# Nanobody replacements against a Flavipsychrobacter sorting domain

An isoleucine on a short loop marked the site, beside a strand surface that mixed hydrophobic side chains with a glutamate and several lysines. The target was the secretion system C-terminal sorting domain-containing protein of Flavipsychrobacter stenotrophus, possibly a single domain of it, and the binder was a 121-residue nanobody. All structures and binding outcomes here were computed rather than measured.

Target sequence: MNDVTIIPNPAHNIISVQVTNSNTNGTVELINTIGQLVGKQAISSGTTSMDISALPTGLYIAVVHVNGAMVVKKVQKL

Starting nanobody: QVQLVESGGGSVQAGGSLRLSCAASGYTGRTVGMAWFRQAPGKGDERVAVIFPFVDVINYADSVKGRFTISQDNAKNTVYLQMNSLKPEDTALYYCASRRLRIYEEEPFNWGQGTQVTVSS

Backbone model:
């Protein structure tokens, strides 16, 4: 089972997407609370940083696609 | 491929209530979010309510806050819109849409054909 962690949360400018299965590639997509895609980035195995400094303060939904699976997390932007 | 079928529309007097349903069928996979939209005659689409069930996030348009409630029954793959205190301004074609993200690609919104709601004075 893929274990996905997004830190820090809450976040100011940068979030790190951490995936424990090191042989997995994928994507992370950020969606605002009205369903608009506001960010997308490829992830490699291990840890990938995503710059969110341009996003308004608020709640976002991160959708992480790795190893054929989808993991959904809340992200609070400060 | 996901199919969305709306039901529950109809005619009602101002002040009345209706409950809309959006049933998902076919290959439903994991849907990230569901939304209700409406299109009034001569107007563009308005996003009415959005639900992200995996993270329990809901958003409403200001025009319907306090009157409309979106909810979901995961066991039946169905999203509901409870509409109370209906006004003539709520008259519109109501349709649901889903956002489902595929592995390695974003899938566009899927939407249904809609159900008509008519609110008379």

Numbering ran sequentially along each chain, not by an antibody scheme. At the start, the binder's CDR2 lay across the site, from Val50 on target Ile34 to Phe54 on target Met70 and Val72. Framework Arg47 also met target Ile34, CDR1 Val32 rested on target Val63 and Met70, and CDR3 contributed Leu101 and Glu106. Each candidate was compared with its parent, the best design up to then.

## Val50 to Leu and Val57 to Arg

These CDR2 replacements were predicted to impair binding severely, leaving no reliable model of the complex. Val50 had touched target Ile34, and Val57 had sat against target Thr33, Leu59 and Lys74. Both new side chains were larger, and arginine may also have been repelled by that lysine.

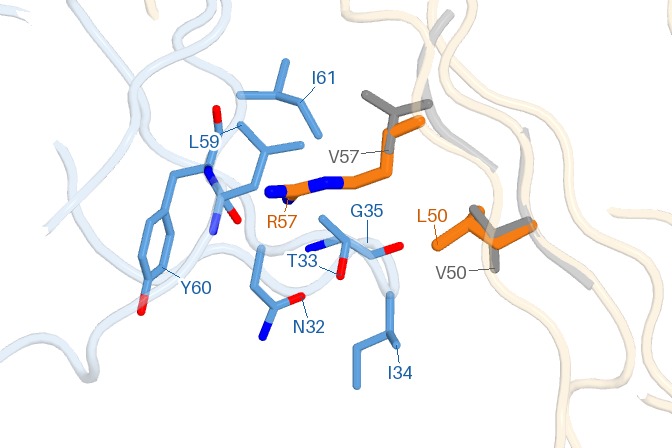
Val57 to Arg and Val50 to Leu, laid onto the parent's pose near target Thr33, Ile34 and Leu59, with old side chains gray, new ones orange and target residues blue. In every panel, a dashed line is a polar contact in that particular model; the discussion ignores those that don't recur across predictions.

## Val55 to Ala, Leu101 to Met and Tyr104 to Ser

Predicted binding fell sharply with this candidate, and its placement became uncertain. CDR2 Val55 had nestled among target Ile61, Val72, Lys73 and Lys74, a space alanine probably underfilled. In CDR3, Leu101 had met target Glu29 and Val63, while Tyr104 had no consistent partner.

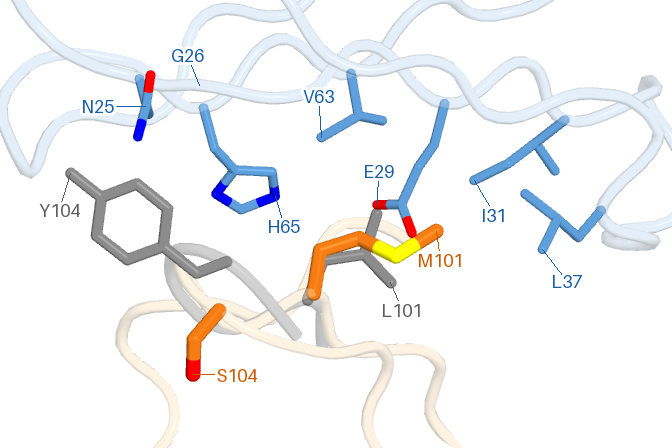
Leu101 to Met and Tyr104 to Ser, with target Glu29, Ile31 and Val63.

## Phe54 to Tyr and Val55 to Ile

This CDR2 pair was predicted to impair binding greatly, and no dependable pose emerged. It added only a hydroxyl near target Met70 and Val72 and a carbon near target Ile61. With both smaller and larger residues at 55 now in unsuccessful candidates, a snug fit for valine seemed possible, though unproven.

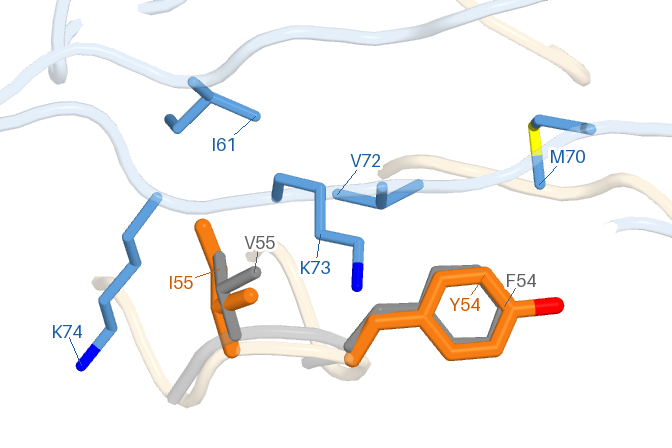
Val55 to Ile and Phe54 to Tyr, with target Ile61, Met70 and Val72.

## Arg30 to Tyr, Val57 to Tyr and Leu101 to Lys

A large loss of binding was predicted for these replacements, one in each CDR, and the complex could not be modelled reliably. Arg30 had only grazed target Met70. Tyrosine may have crowded target Leu59 and Lys74 at position 57, while Lys101 brought a charge toward hydrophobic target Val63.

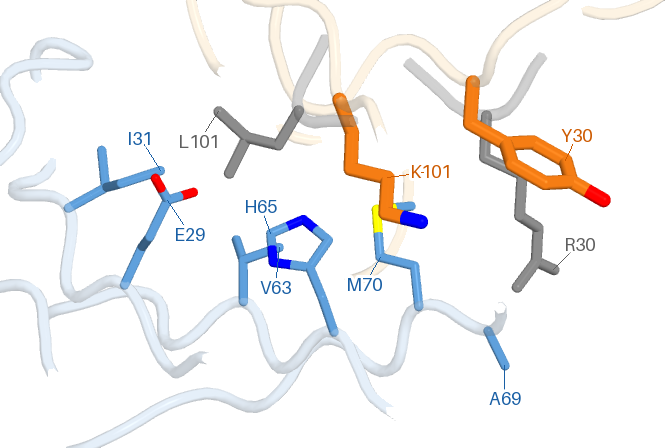
Leu101 to Lys and Arg30 to Tyr, with target Glu29, Val63 and Met70.

## Val50 to Leu, Phe52 to Gln and Leu101 to Pro

The candidate was predicted to impair binding heavily and found no settled position. The CDR2 ring of Phe52 had covered target Ile31, Thr33, Gly35 and Ile61, a largely nonpolar patch that glutamine probably suited poorly. Leu50 beside target Ile34, or proline constraining CDR3, could also have contributed.

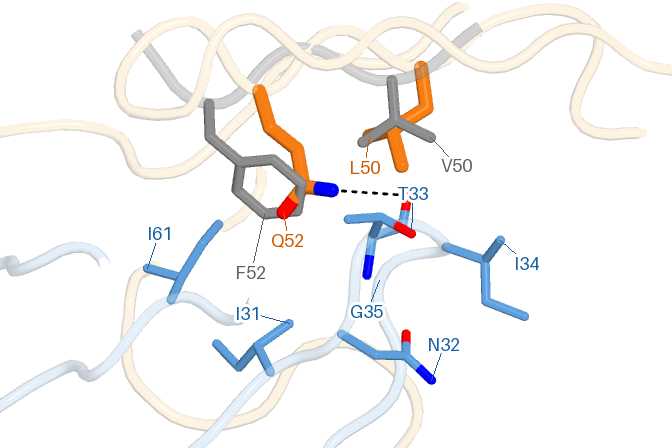
Phe52 to Gln and Val50 to Leu, with target Ile31, Ile34 and Ile61.

## Leu101 to Asp and Glu106 to Lys

These CDR3 replacements were predicted to leave binding about unchanged, so the parent stayed. Asp101 gave up leucine's packing on target Glu29 and Val63 and merely brushed target His65, while Lys106 lost the contact with target Leu37. A new salt bridge from binder Arg99 to target Glu29 may have compensated.

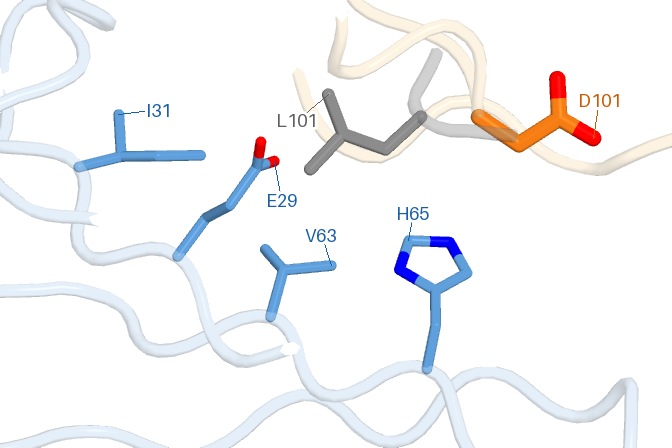
Leu101 to Asp, with target Glu29, Val63 and His65.

## Leu101 to Ile and Tyr104 to Leu

Predicted binding held roughly level, and this CDR3 pair was not kept. Ile101 retained target Glu29 and Val63, added target Ile31 and His65, and hydrogen-bonded to that histidine through its own backbone. Leu104 skimmed target Lys40. The contacts did not explain the lack of a gain.

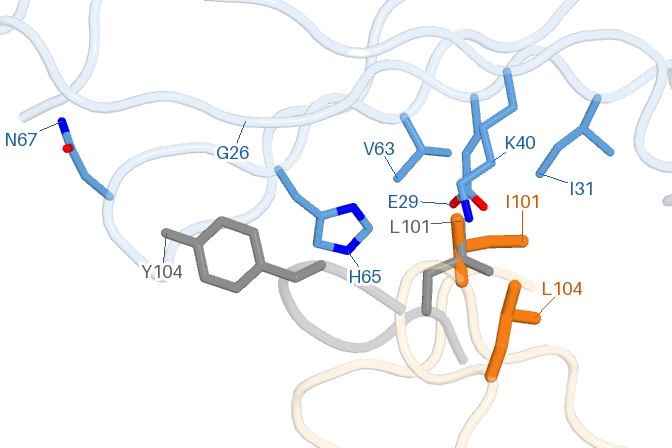
Leu101 to Ile and Tyr104 to Leu, with target Ile31, Lys40, Val63 and His65.

## Leu101 to Tyr, Arg102 to Ser and Ile103 to Tyr

This CDR3 candidate was predicted to improve binding and became the parent. Tyr101 kept target Glu29 and Val63 and added target His65. Residues 102 and 103 had only brushed that histidine; now Ser102 grazed target Glu29, while Tyr103 lay on target Thr27 and made a hydrogen bond from its backbone to target Lys40.

Binder Arg99 also paired with target Glu29 and leaned on target Ile31. Broad rings plausibly suited this partly polar strand surface, but no single replacement could be credited.

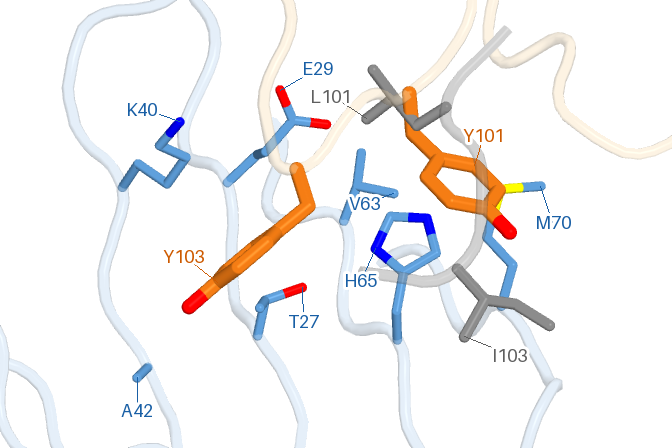
Leu101 to Tyr and Ile103 to Tyr, with target Thr27, Glu29, Lys40 and His65.

## Arg99 to Leu and Tyr103 to Arg

Together these CDR3 replacements were predicted to impair binding. Leucine could form neither Arg99's salt bridge to target Glu29 nor its hydrogen bond to the backbone of target Gly35. Arg103 lost target Thr27 and Lys40 and hardly reached Glu29, so moving the charge along the loop apparently did not restore its role.

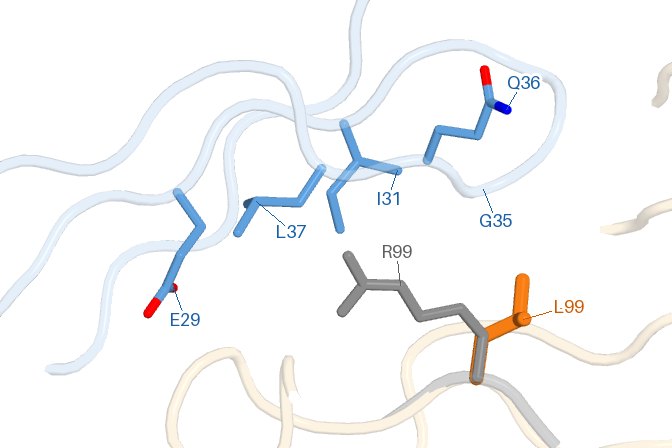
Arg99 to Leu, with target Glu29, Ile31 and Gly35.

## Gly33 to Leu and Phe54 to Lys

Binding was predicted to improve, and both replacements were carried forward. In CDR1, Leu33 reached target Gly35, where glycine had made no lasting contact. In CDR2, Lys54 kept phenylalanine's partners, target Met70 and Val72, presumably through its hydrocarbon stem.

Binder Tyr101 gained target Ile31, and Tyr103 gained target Asn25. However, Phe52 left target Gly35, Val55 left target Ile61, and Arg99 lost its salt bridge, which therefore seemed dispensable.

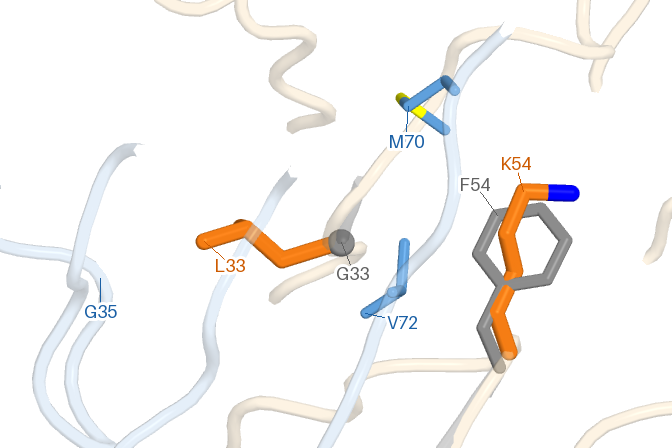
Phe54 to Lys and Gly33 to Leu, with target Gly35, Met70 and Val72.

## Arg30 to Ser, Tyr101 to Glu and Tyr103 to Ser

These replacements were predicted to impair binding. Glu101 shifted onto target His65 and Met70, abandoning tyrosine's packing on target Glu29 and Ile31 and its hydrogen bond to the target Gly35 backbone. Ser103 held no steady contact, and binder Arg99 also released Gly35. CDR1 position 30 was marginal before and after, so the lost CDR3 rings were the likelier cause.

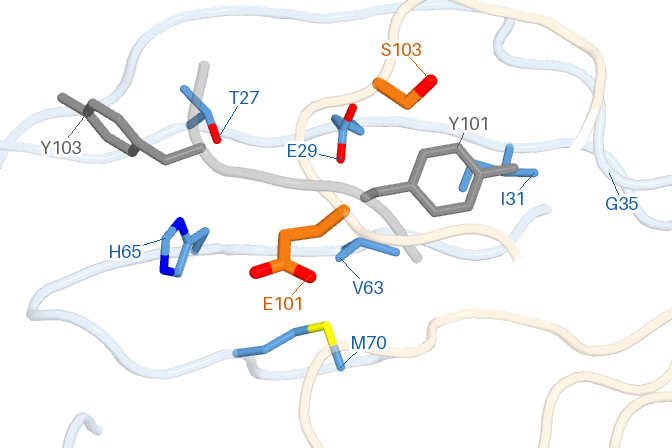
Tyr101 to Glu and Tyr103 to Ser, with target Thr27, Glu29, Ile31 and His65.

## Gly29 to Phe and Phe52 to Lys

The prediction was for greatly impaired binding, with no trustworthy pose. CDR1 Gly29 had scarcely met target Met70, whereas Phe52 had covered target Ile31, Thr33 and Ile61. Like glutamine earlier, lysine probably fitted that patch badly, though neither was tested alone.

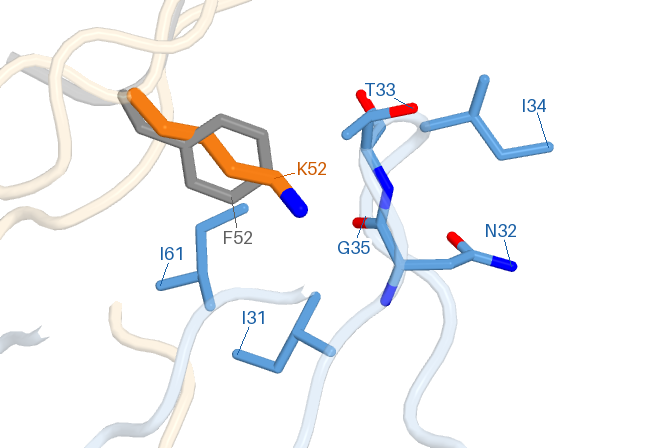
Phe52 to Lys, laid onto the parent's pose near target Ile31, Thr33 and Ile61.

## Gly29 to Tyr and Phe109 to Tyr

This pair was predicted to improve binding greatly, making the candidate the new parent. Where glycine had offered almost nothing, CDR1 Tyr29 packed against target Met70 and hydrogen-bonded to its backbone. CDR3 Tyr109 brushed target Ile34, which phenylalanine had not steadily reached.

Binder Tyr103 left target Asn25, settled on target Lys40, and bonded through its backbone to target Glu29 and Lys40. Tyr29 looked the likelier contributor, but its effect was not isolated.

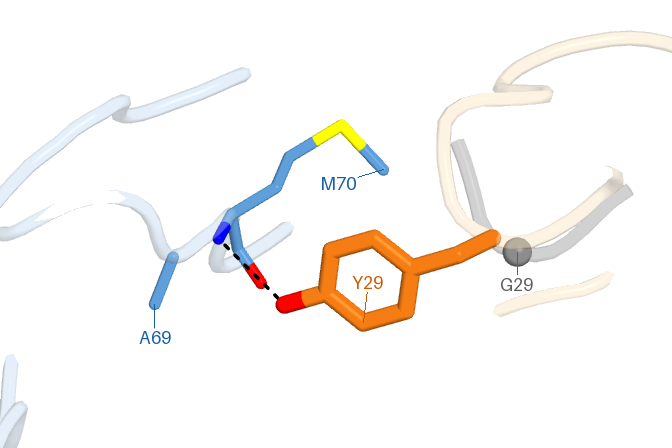
Gly29 to Tyr, with target Ala69 and Met70.

## Arg30 to Gly, Tyr104 to Gly and Glu106 to Asn

Much weaker binding was predicted for this candidate. Gly30 lost arginine's hydrogen bond to the backbone of target Gly68, and nearby binder Tyr29 and Val32 released target Met70 and Val63, respectively. Gly104 traded packing on target Thr27 for a backbone hydrogen bond to target Glu29, while position 106 stayed free. The glycines may have loosened both loops, outweighing some new CDR2 packing.

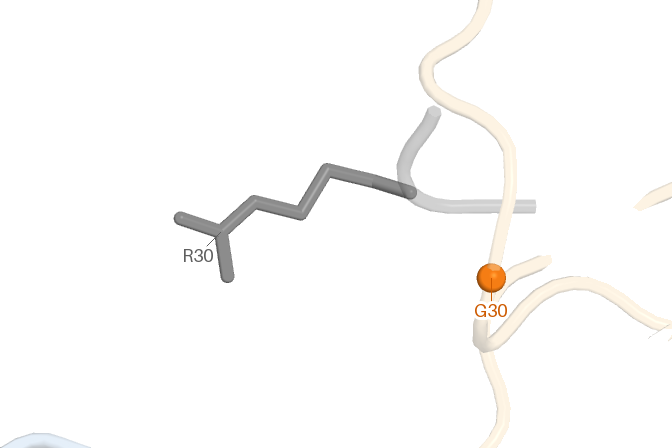
Arg30 to Gly, with the old binder laid onto the new pose and no target residue close enough to draw.

## Asn59 to Leu, Ser102 to Val and Tyr103 to Phe

The replacements were predicted to impair binding severely, and the pose became unreliable. CDR2 Asn59 had hydrogen-bonded to target Thr33, which leucine's side chain could not do. In CDR3, Ser102 had only grazed target Glu29, but Tyr103 had spanned target Thr27, Lys40, Gln41 and Ala42. Losing polar groups at these partly polar surfaces may have mattered.

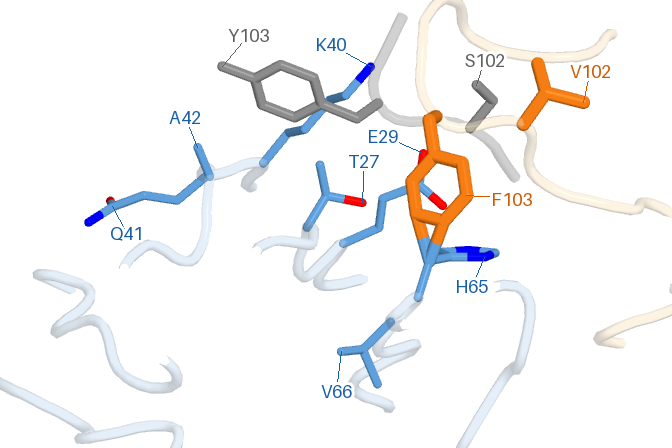
Tyr103 to Phe and Ser102 to Val, with target Thr27, Glu29, Lys40 and Ala42.

## Tyr29 to Phe, Tyr103 to Phe and Tyr104 to Asn

Replacing these tyrosines was predicted to impair binding. Without a hydroxyl, Phe29 lost the hydrogen bond to target Met70 and most of its packing there. Phe103 kept target Thr27 but moved from the target Lys40 strand toward His65, and Asn104 left Thr27. Because Tyr103's hydrogen bonds had used its backbone, their loss suggested a shifted loop.

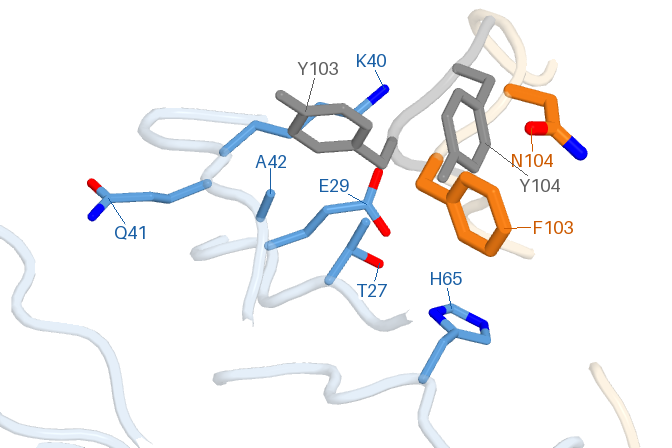
Tyr103 to Phe and Tyr104 to Asn, with target Thr27, Lys40 and His65.

## Val32 to Asp, Ser102 to Lys and Tyr103 to Asn

Predicted binding dropped steeply with this candidate. CDR1 Asp32 kept target Val63 but lost target Met70, as did binder Tyr29, suggesting that an acid suited this hydrophobic patch poorly. Asn103 retained only a backbone hydrogen bond to target Glu29, and Lys102 made glancing contacts. Framework Arg47 also lost its hydrogen bond to the target Ile34 backbone.

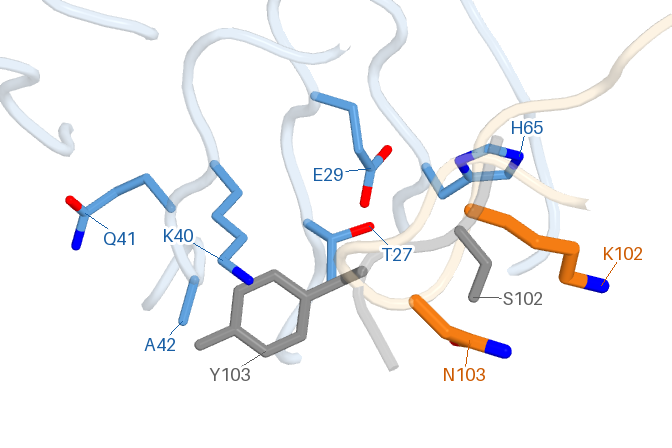
Tyr103 to Asn and Ser102 to Lys, with target Thr27, Glu29 and Lys40.

## What the predictions favored

The best design carried Tyr29, Leu33, Lys54, Tyr101, Ser102, Tyr103 and Tyr109. It had a confidently modelled interface and was predicted to bind far better than the start.

Final nanobody: QVQLVESGGGSVQAGGSLRLSCAASGYTYRTVLMAWFRQAPGKGDERVAVIFPKVDVINYADSVKGRFTISQDNAKNTVYLQMNSLKPEDTALYYCASRRYSYYEEEPYNWGQGTQVTVSS

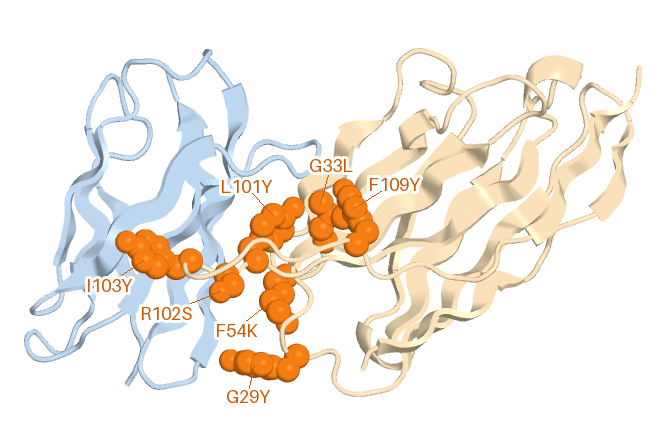
The whole final complex, with the target pale blue, the binder pale orange and side chains differing from the start as orange spheres.

Since replacements always came in groups, preferences at single positions remained inferences. The predictions favored a hydrophobic center, with binder Phe52 over target Ile31 and Ile61 and compact valines at 32, 55 and 57. Binder position 54 accepted lysine against target Met70 and Val72.

Around that center, they favored side chains that could both pack and hydrogen-bond: binder Tyr29 at target Met70, Tyr101 at target Ile31 and Gly35, Asn59 at target Thr33, and Arg47 at target Ile34. Binder Arg30 and Arg99 reached the target backbone at Gly68 and Gly35, and Tyr103 spread across target Thr27 and Lys40 to Ala42.

The predictions argued against candidates with polar or charged residues at binder 32 or 52, resized side chains at 50, 55 or 57, glycines at 30 and 104, or the loss of the tyrosines at 29, 101 and 103.